An antibody Fv against a DUF1320 domain-containing protein

The surface that this antibody covers on its target, a DUF1320 domain-containing protein from Betaproteobacteria, consists of helices and an adjoining glycine-rich loop. The helices present a mixture of charged, aromatic and aliphatic side chains, while the loop exposes its backbone. Every structure here is computed, and every statement about binding is inferred from those structures without measurement.

Target sequence: MLYATRQDMIDTFGEEEIIRLTDSNAEPGVINDVPLNAALSRASVEIDGYVASRYPKPFDPVPTILVGIACDLARYRLCGAGGRLVTDEMRDRHKDAIGLLKMIARGEVKLGADPTGMVVEPRNSVQFKPGTSRLGDALRDYP

Starting design: VH: QVQLVQSGAEVKKPGASVKVSCKAFGYTFTDSFIHWVRQAPGQGLEWVGWIDPYYGETNYAQKFQGRVTMTRDTSISTAYMELSRLRSDDTAVYYCARLSFTRSDNDIWGQGTMVTVSS VL: DIQMTQSPSSVSASVGDRVTIACRASESISDYLNWYQQRPGKAPQLLIYAASSLQSGVPSRFSGSGSGTDFTLTINSLQPEDFATYYCQQGYRLPLTFGGGTKLEIK

Here is the predicted structure of the unmutated complex.
């Protein structure tokens, strides 16, 4: 499943940035959906690698925190593998996204009550306290 | 006080390898990418590649792919560039740098390392 | 690779003069253009980033303009320390590429 969409990337980073991250010499100034969709798919596989043991069922709907994580992972992949300049901000957000995924995998952050849909409860999970982790930095990136 | 300090000049024969070091001071080494840029005598600047010191990931210009290896040792805040199968046209000053592409204080260059390749 | 073409390759000027240096990219790079100053025997130093933004500590007599493919560095009222070589550099696409340089000499 894809955790984030093309529109999520545009909403998160702006259309001009997605053009810069994906355009080709043959079609400059236009979003190239081939590398964009590849990066989003790889981000989804990476997320599943962290969360699948605690959350074996597909999410419905996708938790907002995972959408933000997928966007940051995909942007980073577009830079390095896509031959675009990586900034310190992009690497820092990727680092924070991986950190959040590790916390979710360990049960330190729960993807519990979803404001729009189904409750997903991992077995033997530990309740995470707000304000005691690096999660605060990642939460600044969510609408 | 923030600075990048490189190893000393090297003289090599064609076919040899060289390894240049770049030690970071005054900032958290893993926070910023390290780029390598070279300049042949009397010539312009040429980008060689970068390393992300946090993840150890690299990207090399195609011209150097297969001959350059960039590594780092985070315990001593040091980046390395190794260039193999040296040719006379590899004679250059090699710089390590933190390059700024946003409004920041991040643009810091090492002093340069002269690598001379001669028979 | 994105080619960066600088002109002129050299310029002679006097203290107090205004100098303009041009840089052209072979394809659009938006505003992903840096300007560097390199004094003899020294590493390059950033002057301008994002085409027009002054790096911290750079005198206001330096200014940058342009977007897309055509960019300009302007130095107003040249000072003795401004006689150096200037490079543009694009950051839009890897590999990072530099212009050929413009040597600014005392007339």
């Amino acid at each position: 499943m894809l955790y984030a969409t093309r529109q999520d990337m545009i909403d998160t980073f702006g259309e001009e940035e997605i053009i810069r991250l994906t355009d080709s010499n043959a079609e400059p100034g236009v979003i190239n959906d081939v590398p964009l969709n590849a990066a989003l798919s790889r981000a989804s596989v990476e997320i599943d690698g962290y969360v699948a043991s605690r959350y074996p069922k597909p999410f419905d709907p996708v938790p907002t925190i995972l959408v933000g994580i997928a966007c940051d992972l995909a942007r980073y992949r577009l830079c390095g593998a896509g031959g675009r300049l990586v900034t310190d901000e992009m690497r820092d957000r990727h680092k924070d996204a991986i950190g959040l995924l590790k916390m979710i995998a360990r049960g330190e952050v729960k993807l519990g009550a979803d404001p729009t849909g189904m409750v997903v409860e991992p077995r033997n999970s530990v309740q995470f306290k707000p304000g005691t982790s690096r999660l605060g930095d990642a939460l600044r990136d969510y609408p | 006080q923030v600075q990048l300090v490189q190893s000393g000049a090297e003289v090599k024969k064609p076919g040899a390898s060289v390894k240049v070091s770049c030690k970071a001071f005054g900032y958290t080494f893993t926070d910023s990418f390290i780029h390598w840029v070279r300049q042949a005598p009397g010539q312009g600047l040429e980008w060689v590649g970068w390393i992300d010191p946090y993840y150890g990931e690299t990207n090399y210009a195609q011209k150097f792919q297969g001959r350059v290896t960039m590594t780092r040792d985070t315990s001593i805040s040091t980046a390395y560039m190794e260039l193999s199968r040296l040719r006379s046209d590899d004679t250059a000053v090699y710089y390590c740098a933190r390059l700024s592409f946003t409004r920041s204080d991040n643009d810091i260059w090492g002093q340069g390392t002269m690598v001379t390749v001669s028979s | 690779d994105i080619q960066m073409t600088q002109s002129p390759s050299s310029v002679s000027a006097s203290v107090g003069d205004r100098v303009t240096i041009a840089c052209r990219a072979s394809e659009s790079i938006s505003d992903y253009l840096n300007w560097y100053q390199q004094r003899p025997g020294k590493a390059p130093q950033l002057l301008i980033y994002a085409a027009s933004s002054l790096q911290s500590g750079v005198p206001s007599r330096f200014s940058g303009s342009g977007s897309g493919t055509d960019f300009t560095l302007t130095i107003n009222s040249l000072q003795p320390e401004d006689f150096a070589t200037y490079y543009c550099q694009q950051g839009y696409r890897l590999p990072l590429t530099f212009g050929g340089g413009t040597k600014l000499e005392i007339k």

Antibody residues are marked HC or LC for the heavy or light chain, and unmarked residues belong to the target. Numbering runs sequentially along each chain. Each step is made on, and compared with, the best design so far, called the parent sequence.

The first step, LC Ser30→Asp, brings a predicted loss in complex formation. The serine has no steady contact with the target and the variant cannot be placed reliably, so the contacts do not explain the result. The starting design remains the parent sequence.

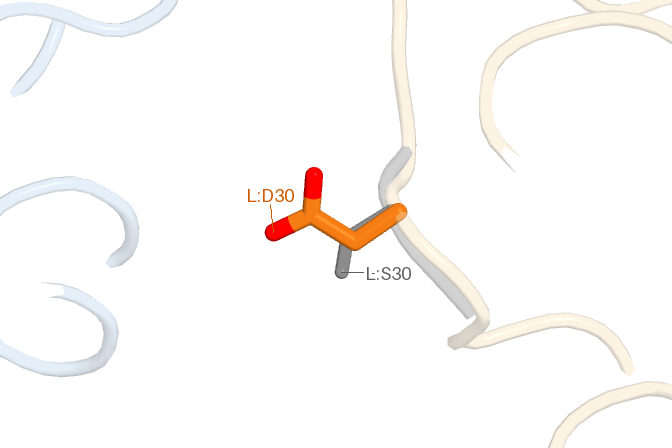
LC Ser30→Asp on the earlier pose, old side chain gray and new orange, with no target residue (blue in other close-ups) near enough to draw. Only one of the repeated predictions is pictured each time, with dashes for its possible hydrogen bonds; the text follows the consensus of the predictions, so the two can differ.

The verdict on HC Tyr55→Asn/HC Asn59→Leu/LC Arg93→Asn is reduced predicted binding. HC Tyr55 lies against Tyr76, Arg91 and His94 and hydrogen-bonds to the histidine, LC Arg93 pairs with Asp23, and HC Asn59 only grazes Gly80. The variant has no dependable pose. Losing the ring or the salt bridge could be responsible.

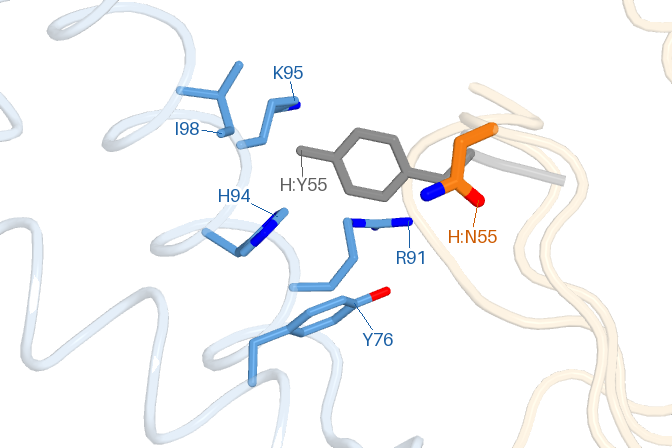
HC Tyr55→Asn on the earlier pose, with Tyr76, Arg91 and His94.

By the model's reckoning, HC Asp52→Trp/HC Tyr54→Gln/LC Leu94→Thr binds more weakly than the parent sequence. HC Asp52 hydrogen-bonds to Tyr76 and forms a salt bridge with Arg91, HC Tyr54 rests on Arg91 and Lys95, and LC Leu94 fits against Gly83 and Arg84. Replacing a small, paired acid with a bulky indole is plausibly costly, but the new geometry is uncertain and no edit is isolated.

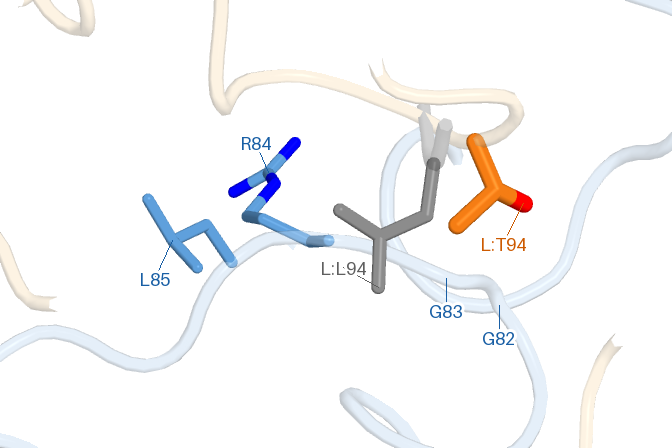
LC Leu94→Thr beside Gly82, Gly83, Arg84 and Leu85.

For HC Tyr54→Thr alone, the computed consequence is a loss of binding. No trustworthy pose emerges, but a short, branched threonine probably cannot cover the long side chains of Arg91 and Lys95 as the ring does.

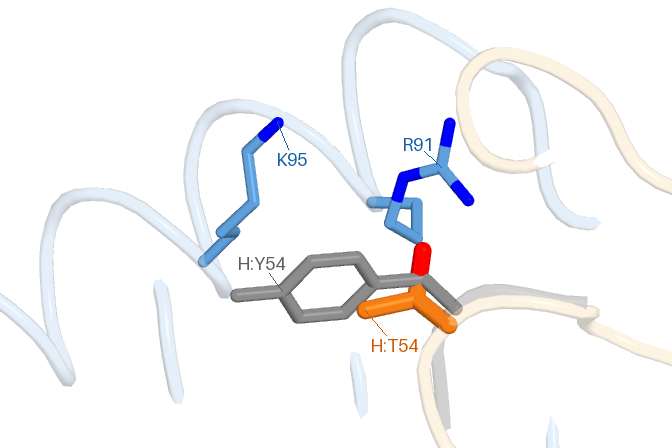
HC Tyr54→Thr on the earlier pose, with Arg91 and Lys95.

The predicted verdict on HC Asp52→Glu/HC Tyr54→Asp/LC Tyr92→Val is reduced binding. The edits lengthen the acid paired with Arg91 and remove the rings that lie on Arg91, Lys95 and, from the light chain, Arg20. The complex is left ill defined. Extra negative charge near basic residues apparently does not compensate.

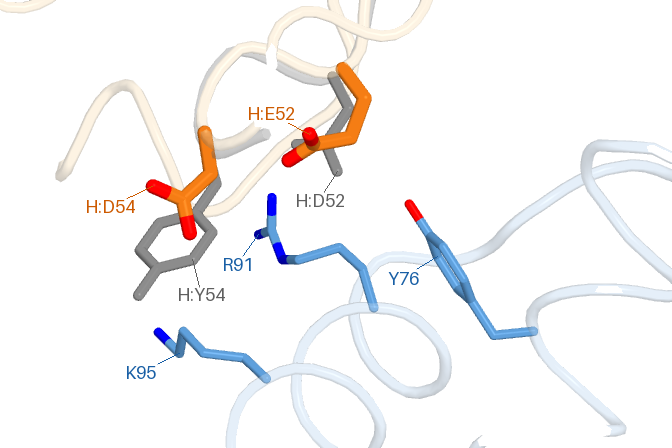
HC Asp52→Glu/HC Tyr54→Asp on the earlier pose, with Tyr76, Arg91 and Lys95.

The model rates HC Thr102→Glu a far stronger binder than the parent sequence. Where threonine has no steady partner, glutamate lies against Thr87 and Asp88 and hydrogen-bonds to the backbone of Asp88 and Glu89. Backbone amides at the start of a helix suit a carboxylate, which may outweigh repulsion from the nearby Asp88 side chain.

Elsewhere, HC Tyr54 gains Ile98, HC Glu57 pairs with Arg42, and the HC Arg103 backbone bonds to Asp88. HC Phe33 leaves Arg91, and LC Arg93 loses both its Asp23 salt bridge and its proximity to the like-charged Arg84. This variant becomes the parent sequence.

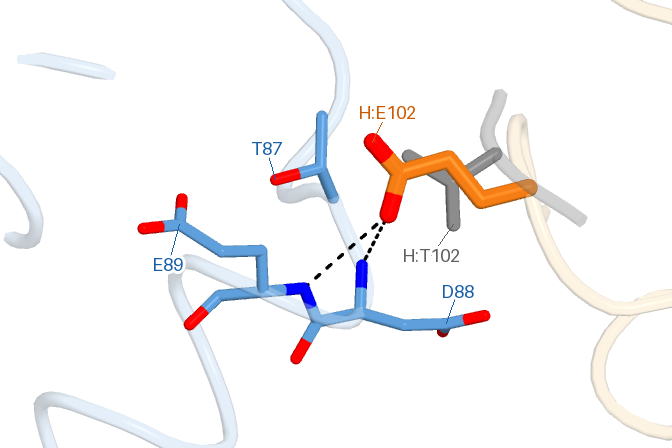
HC Thr102→Glu with Thr87, Asp88 and Glu89, the old binder laid onto the new pose.

HC Tyr54→Leu/HC Tyr55→Glu/LC Tyr92→Thr brings a large predicted loss in complex formation. In the new parent sequence, HC Tyr54 covers His94 and Ile98, while HC Tyr55 nestles among Glu46, Tyr76, Arg77 and His94, hydrogen-bonding to Glu46 and His94. LC Tyr92 still meets Arg20. The variant cannot be placed with confidence, but it lacks these rings and could set an acid against Glu46.

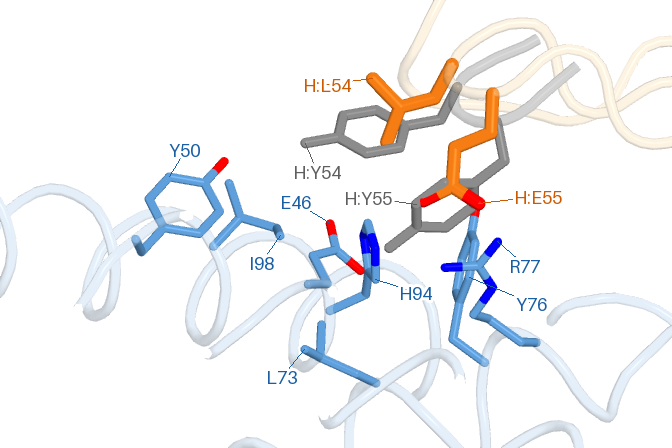
HC Tyr54→Leu/HC Tyr55→Glu on the earlier pose, with Glu46, Tyr76, Arg77, His94 and Ile98.

The verdict on HC Phe33→Ile/HC Tyr55→Val/HC Glu57→Ala is sharply reduced predicted binding. HC Phe33 contacts Tyr76 and Val86, and HC Glu57 forms salt bridges with Arg42 and Arg77. The new pose is unresolved, but alanine cannot keep those ion pairs, nor valine the hydrogen bonds of HC Tyr55.

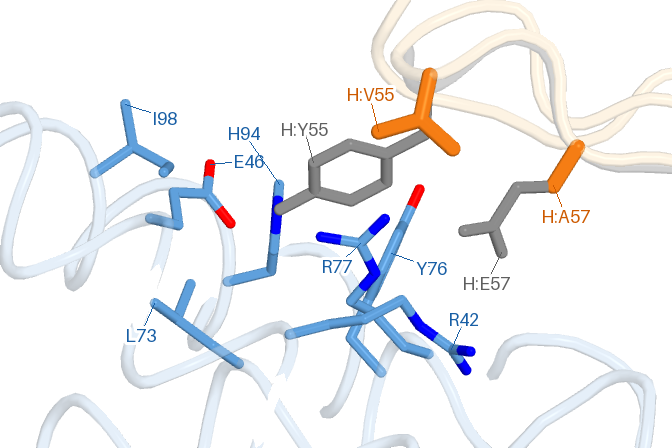
HC Tyr55→Val/HC Glu57→Ala on the earlier pose, with Arg42, Glu46, Arg77 and His94.

As modelled, HC Ser100→Arg is a far weaker binder than the parent sequence. The serine only brushes Asp88, and the variant has no reliable pose. Arginine may be hard to accommodate among these particular neighbors, though the contacts do not establish a cause.

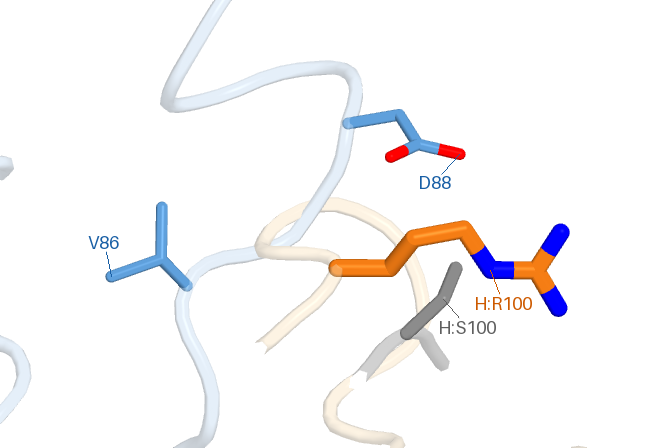
HC Ser100→Arg on the earlier pose, with Val86 and Asp88.

The computed consequence of LC Tyr92→Trp is a large loss of binding. Tryptophan still lies on Arg20, but the pose shifts, parting HC Tyr54 from Ile98 and HC Glu57 from Arg42. The larger ring seems to keep its local contact at the heavy chain's expense.

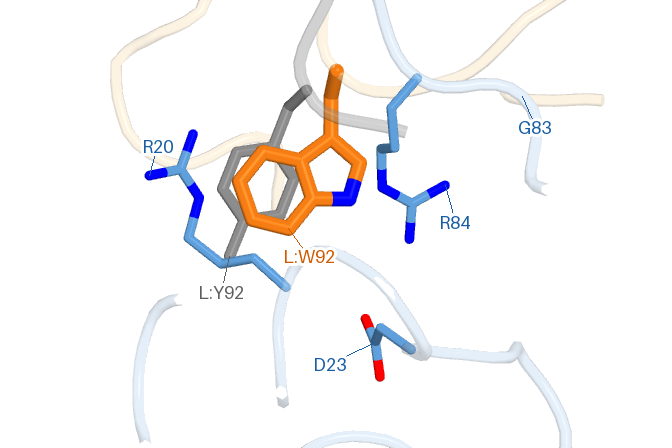
LC Tyr92→Trp with Arg20, Asp23, Gly83 and Arg84.

For LC Arg93→Thr, the predicted verdict is much reduced binding. The arginine now only skims Asp23, Gly82 and Gly83, and the variant's placement is uncertain. Such light contacts do not account for so large an effect.

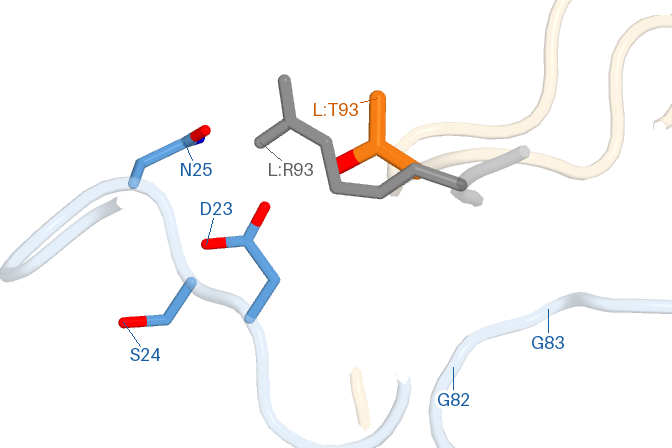
LC Arg93→Thr with Asp23, Asn25, Gly82 and Gly83.

By the model's reckoning, LC Arg93→Tyr binds far more weakly than the parent sequence. Again no dependable pose results. Since neither a small polar residue nor a large aromatic one serves, the charge or flexibility of arginine may matter near Asp23.

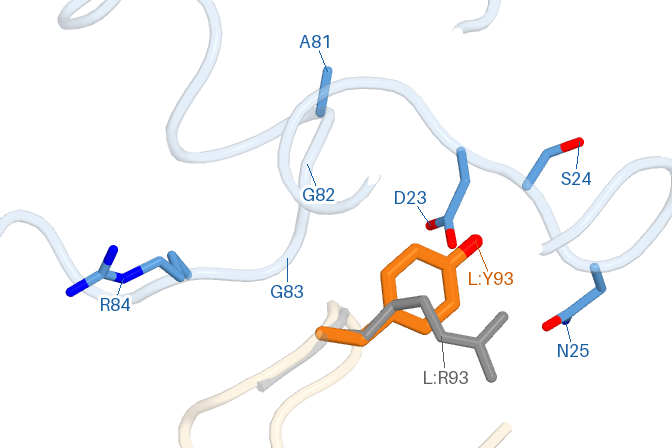
LC Arg93→Tyr on the earlier pose, with Asp23, Gly82, Gly83 and Arg84.

LC Tyr92→Ala brings a large predicted loss in complex formation. The complex is poorly defined, and a methyl group is unlikely to replace the ring on Arg20. With the tryptophan result, this suggests that tyrosine is close to the preferred size and shape.

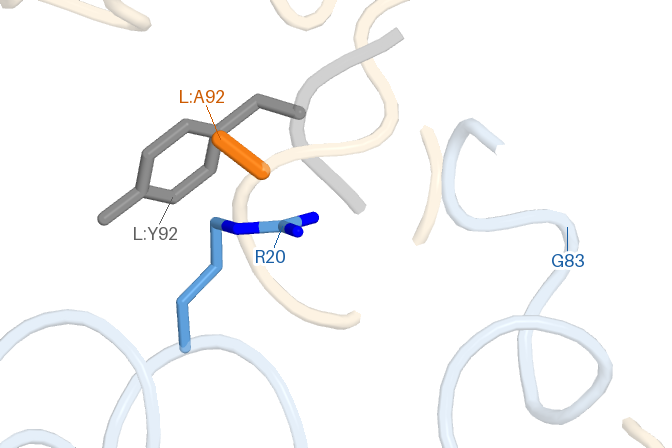
LC Tyr92→Ala with Arg20 and Gly83.

The verdict on HC Ser32→Trp/HC Tyr55→Asn/LC Tyr92→Asn is greatly reduced predicted binding. Bulk is added where serine just reaches Arg91, and the rings facing His94 and Arg20 give way to small amides. Without a credible pose, their contributions cannot be separated.

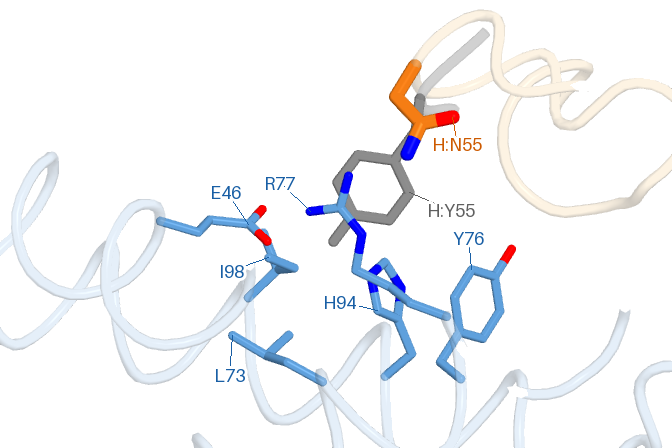
HC Tyr55→Asn on the earlier pose, with Glu46, Tyr76, Arg77 and His94.

The model makes HC Tyr54→Met a far weaker binder than the parent sequence. Methionine is hydrophobic but offers no flat face to His94 and Ile98, and the variant finds no convincing pose. As with threonine, the missing ring is a likely cause.

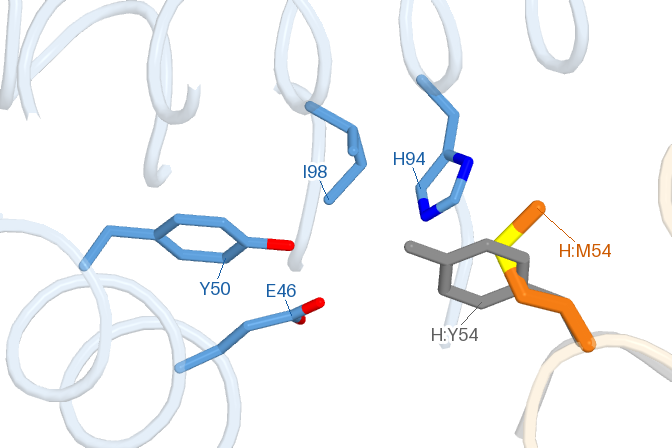
HC Tyr54→Met on the earlier pose, with Glu46, Tyr50, His94 and Ile98.

The computed consequence of HC Phe33→Tyr/HC Glu57→Asp/HC Ser100→Arg is a gain in binding. HC Tyr33 keeps Val86 and hydrogen-bonds to the Gly80 backbone. The shorter HC Asp57 retains the Arg77 salt bridge, gives up Arg42 and settles against Gly80 and Ala81. HC Arg100 has no steady contact. The HC Asp31 backbone bonds to Arg91, while HC Glu102 loses Glu89 and LC Tyr92 leaves Arg20.

Because the arginine edit alone is strongly disfavored, its companions presumably offset or accommodate it, perhaps through a closer fit to the loop. All three edits pass into the parent sequence.

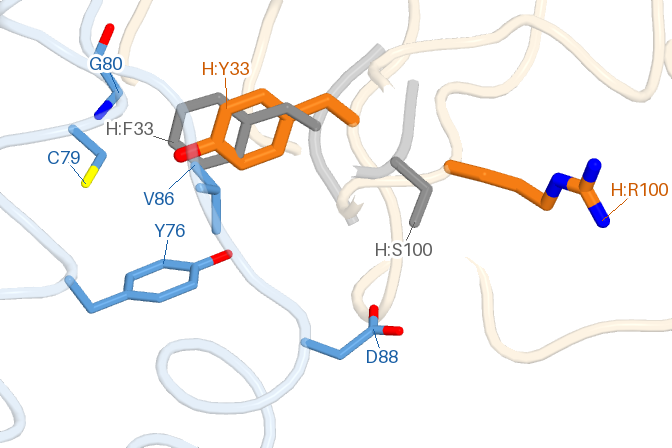
HC Phe33→Tyr/HC Ser100→Arg with Tyr76, Gly80, Val86 and Asp88.

The verdict on HC Trp50→Thr/HC Tyr54→Phe/LC Tyr32→Arg is improved predicted binding. HC Phe54 still covers His94 and Ile98, so that contact needs no hydroxyl. HC Trp50 bonds to the Gly80 backbone and rests on Gly83, whereas threonine merely grazes Ala81. LC Arg32 brushes Leu85, where the tyrosine has no steady contact.

The pose shifts, bringing HC Tyr33 onto Ala81 and Gly82, and HC Asn59 onto Ala81 in place of HC Asp57. Removing the indole may let the loop reseat, but no single edit can be credited. All three are kept.

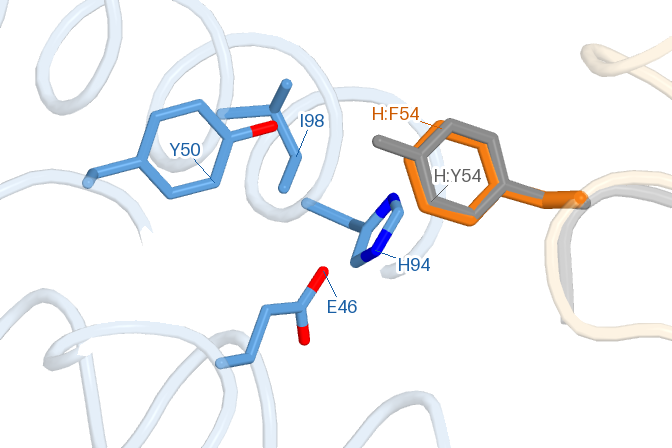
HC Tyr54→Phe with Glu46, Tyr50, His94 and Ile98.

This variant is the best overall, with a confidently modelled interface and far better predicted binding than the start. It carries HC Phe33→Tyr/HC Trp50→Thr/HC Tyr54→Phe/HC Glu57→Asp/HC Ser100→Arg/HC Thr102→Glu/LC Tyr32→Arg.

Final design: VH: QVQLVQSGAEVKKPGASVKVSCKAFGYTFTDSYIHWVRQAPGQGLEWVGTIDPFYGDTNYAQKFQGRVTMTRDTSISTAYMELSRLRSDDTAVYYCARLRFERSDNDIWGQGTMVTVSS VL: DIQMTQSPSSVSASVGDRVTIACRASESISDRLNWYQQRPGKAPQLLIYAASSLQSGVPSRFSGSGSGTDFTLTINSLQPEDFATYYCQQGYRLPLTFGGGTKLEIK

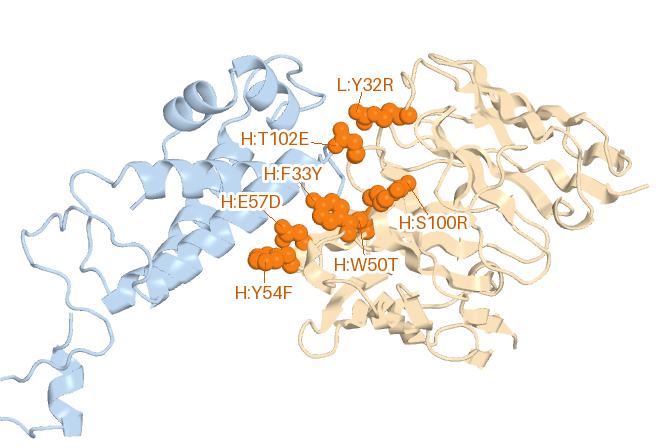
The final complex, target pale blue and binder pale orange, with side chains that differ from the start as orange spheres.

The predictions favor an interface carried mainly by the heavy chain. Glutamate at HC 102, bonded to the Asp88 backbone, is the one gain traced to a single edit. The helices favor an aromatic ring at HC 54 over His94 and Ile98, and apparently a tyrosine at HC 55 reaching Glu46 and His94. Acids at HC 31, HC 52 and HC 57 meet Lys95, Tyr76 and Arg77 respectively, and HC Phe101 covers Val86, Thr87 and Arg91. The glycine-rich loop is held by HC Tyr33, HC Asn59 and LC Leu94.

The predictions disfavor nonaromatic residues at HC 54 and, in combined edits, at HC 55, as well as arginine introduced alone at HC 100. They also favor leaving LC Tyr92 and LC Arg93 in place: neither is a steady contact in the final complex, yet every replacement tried lowers predicted binding.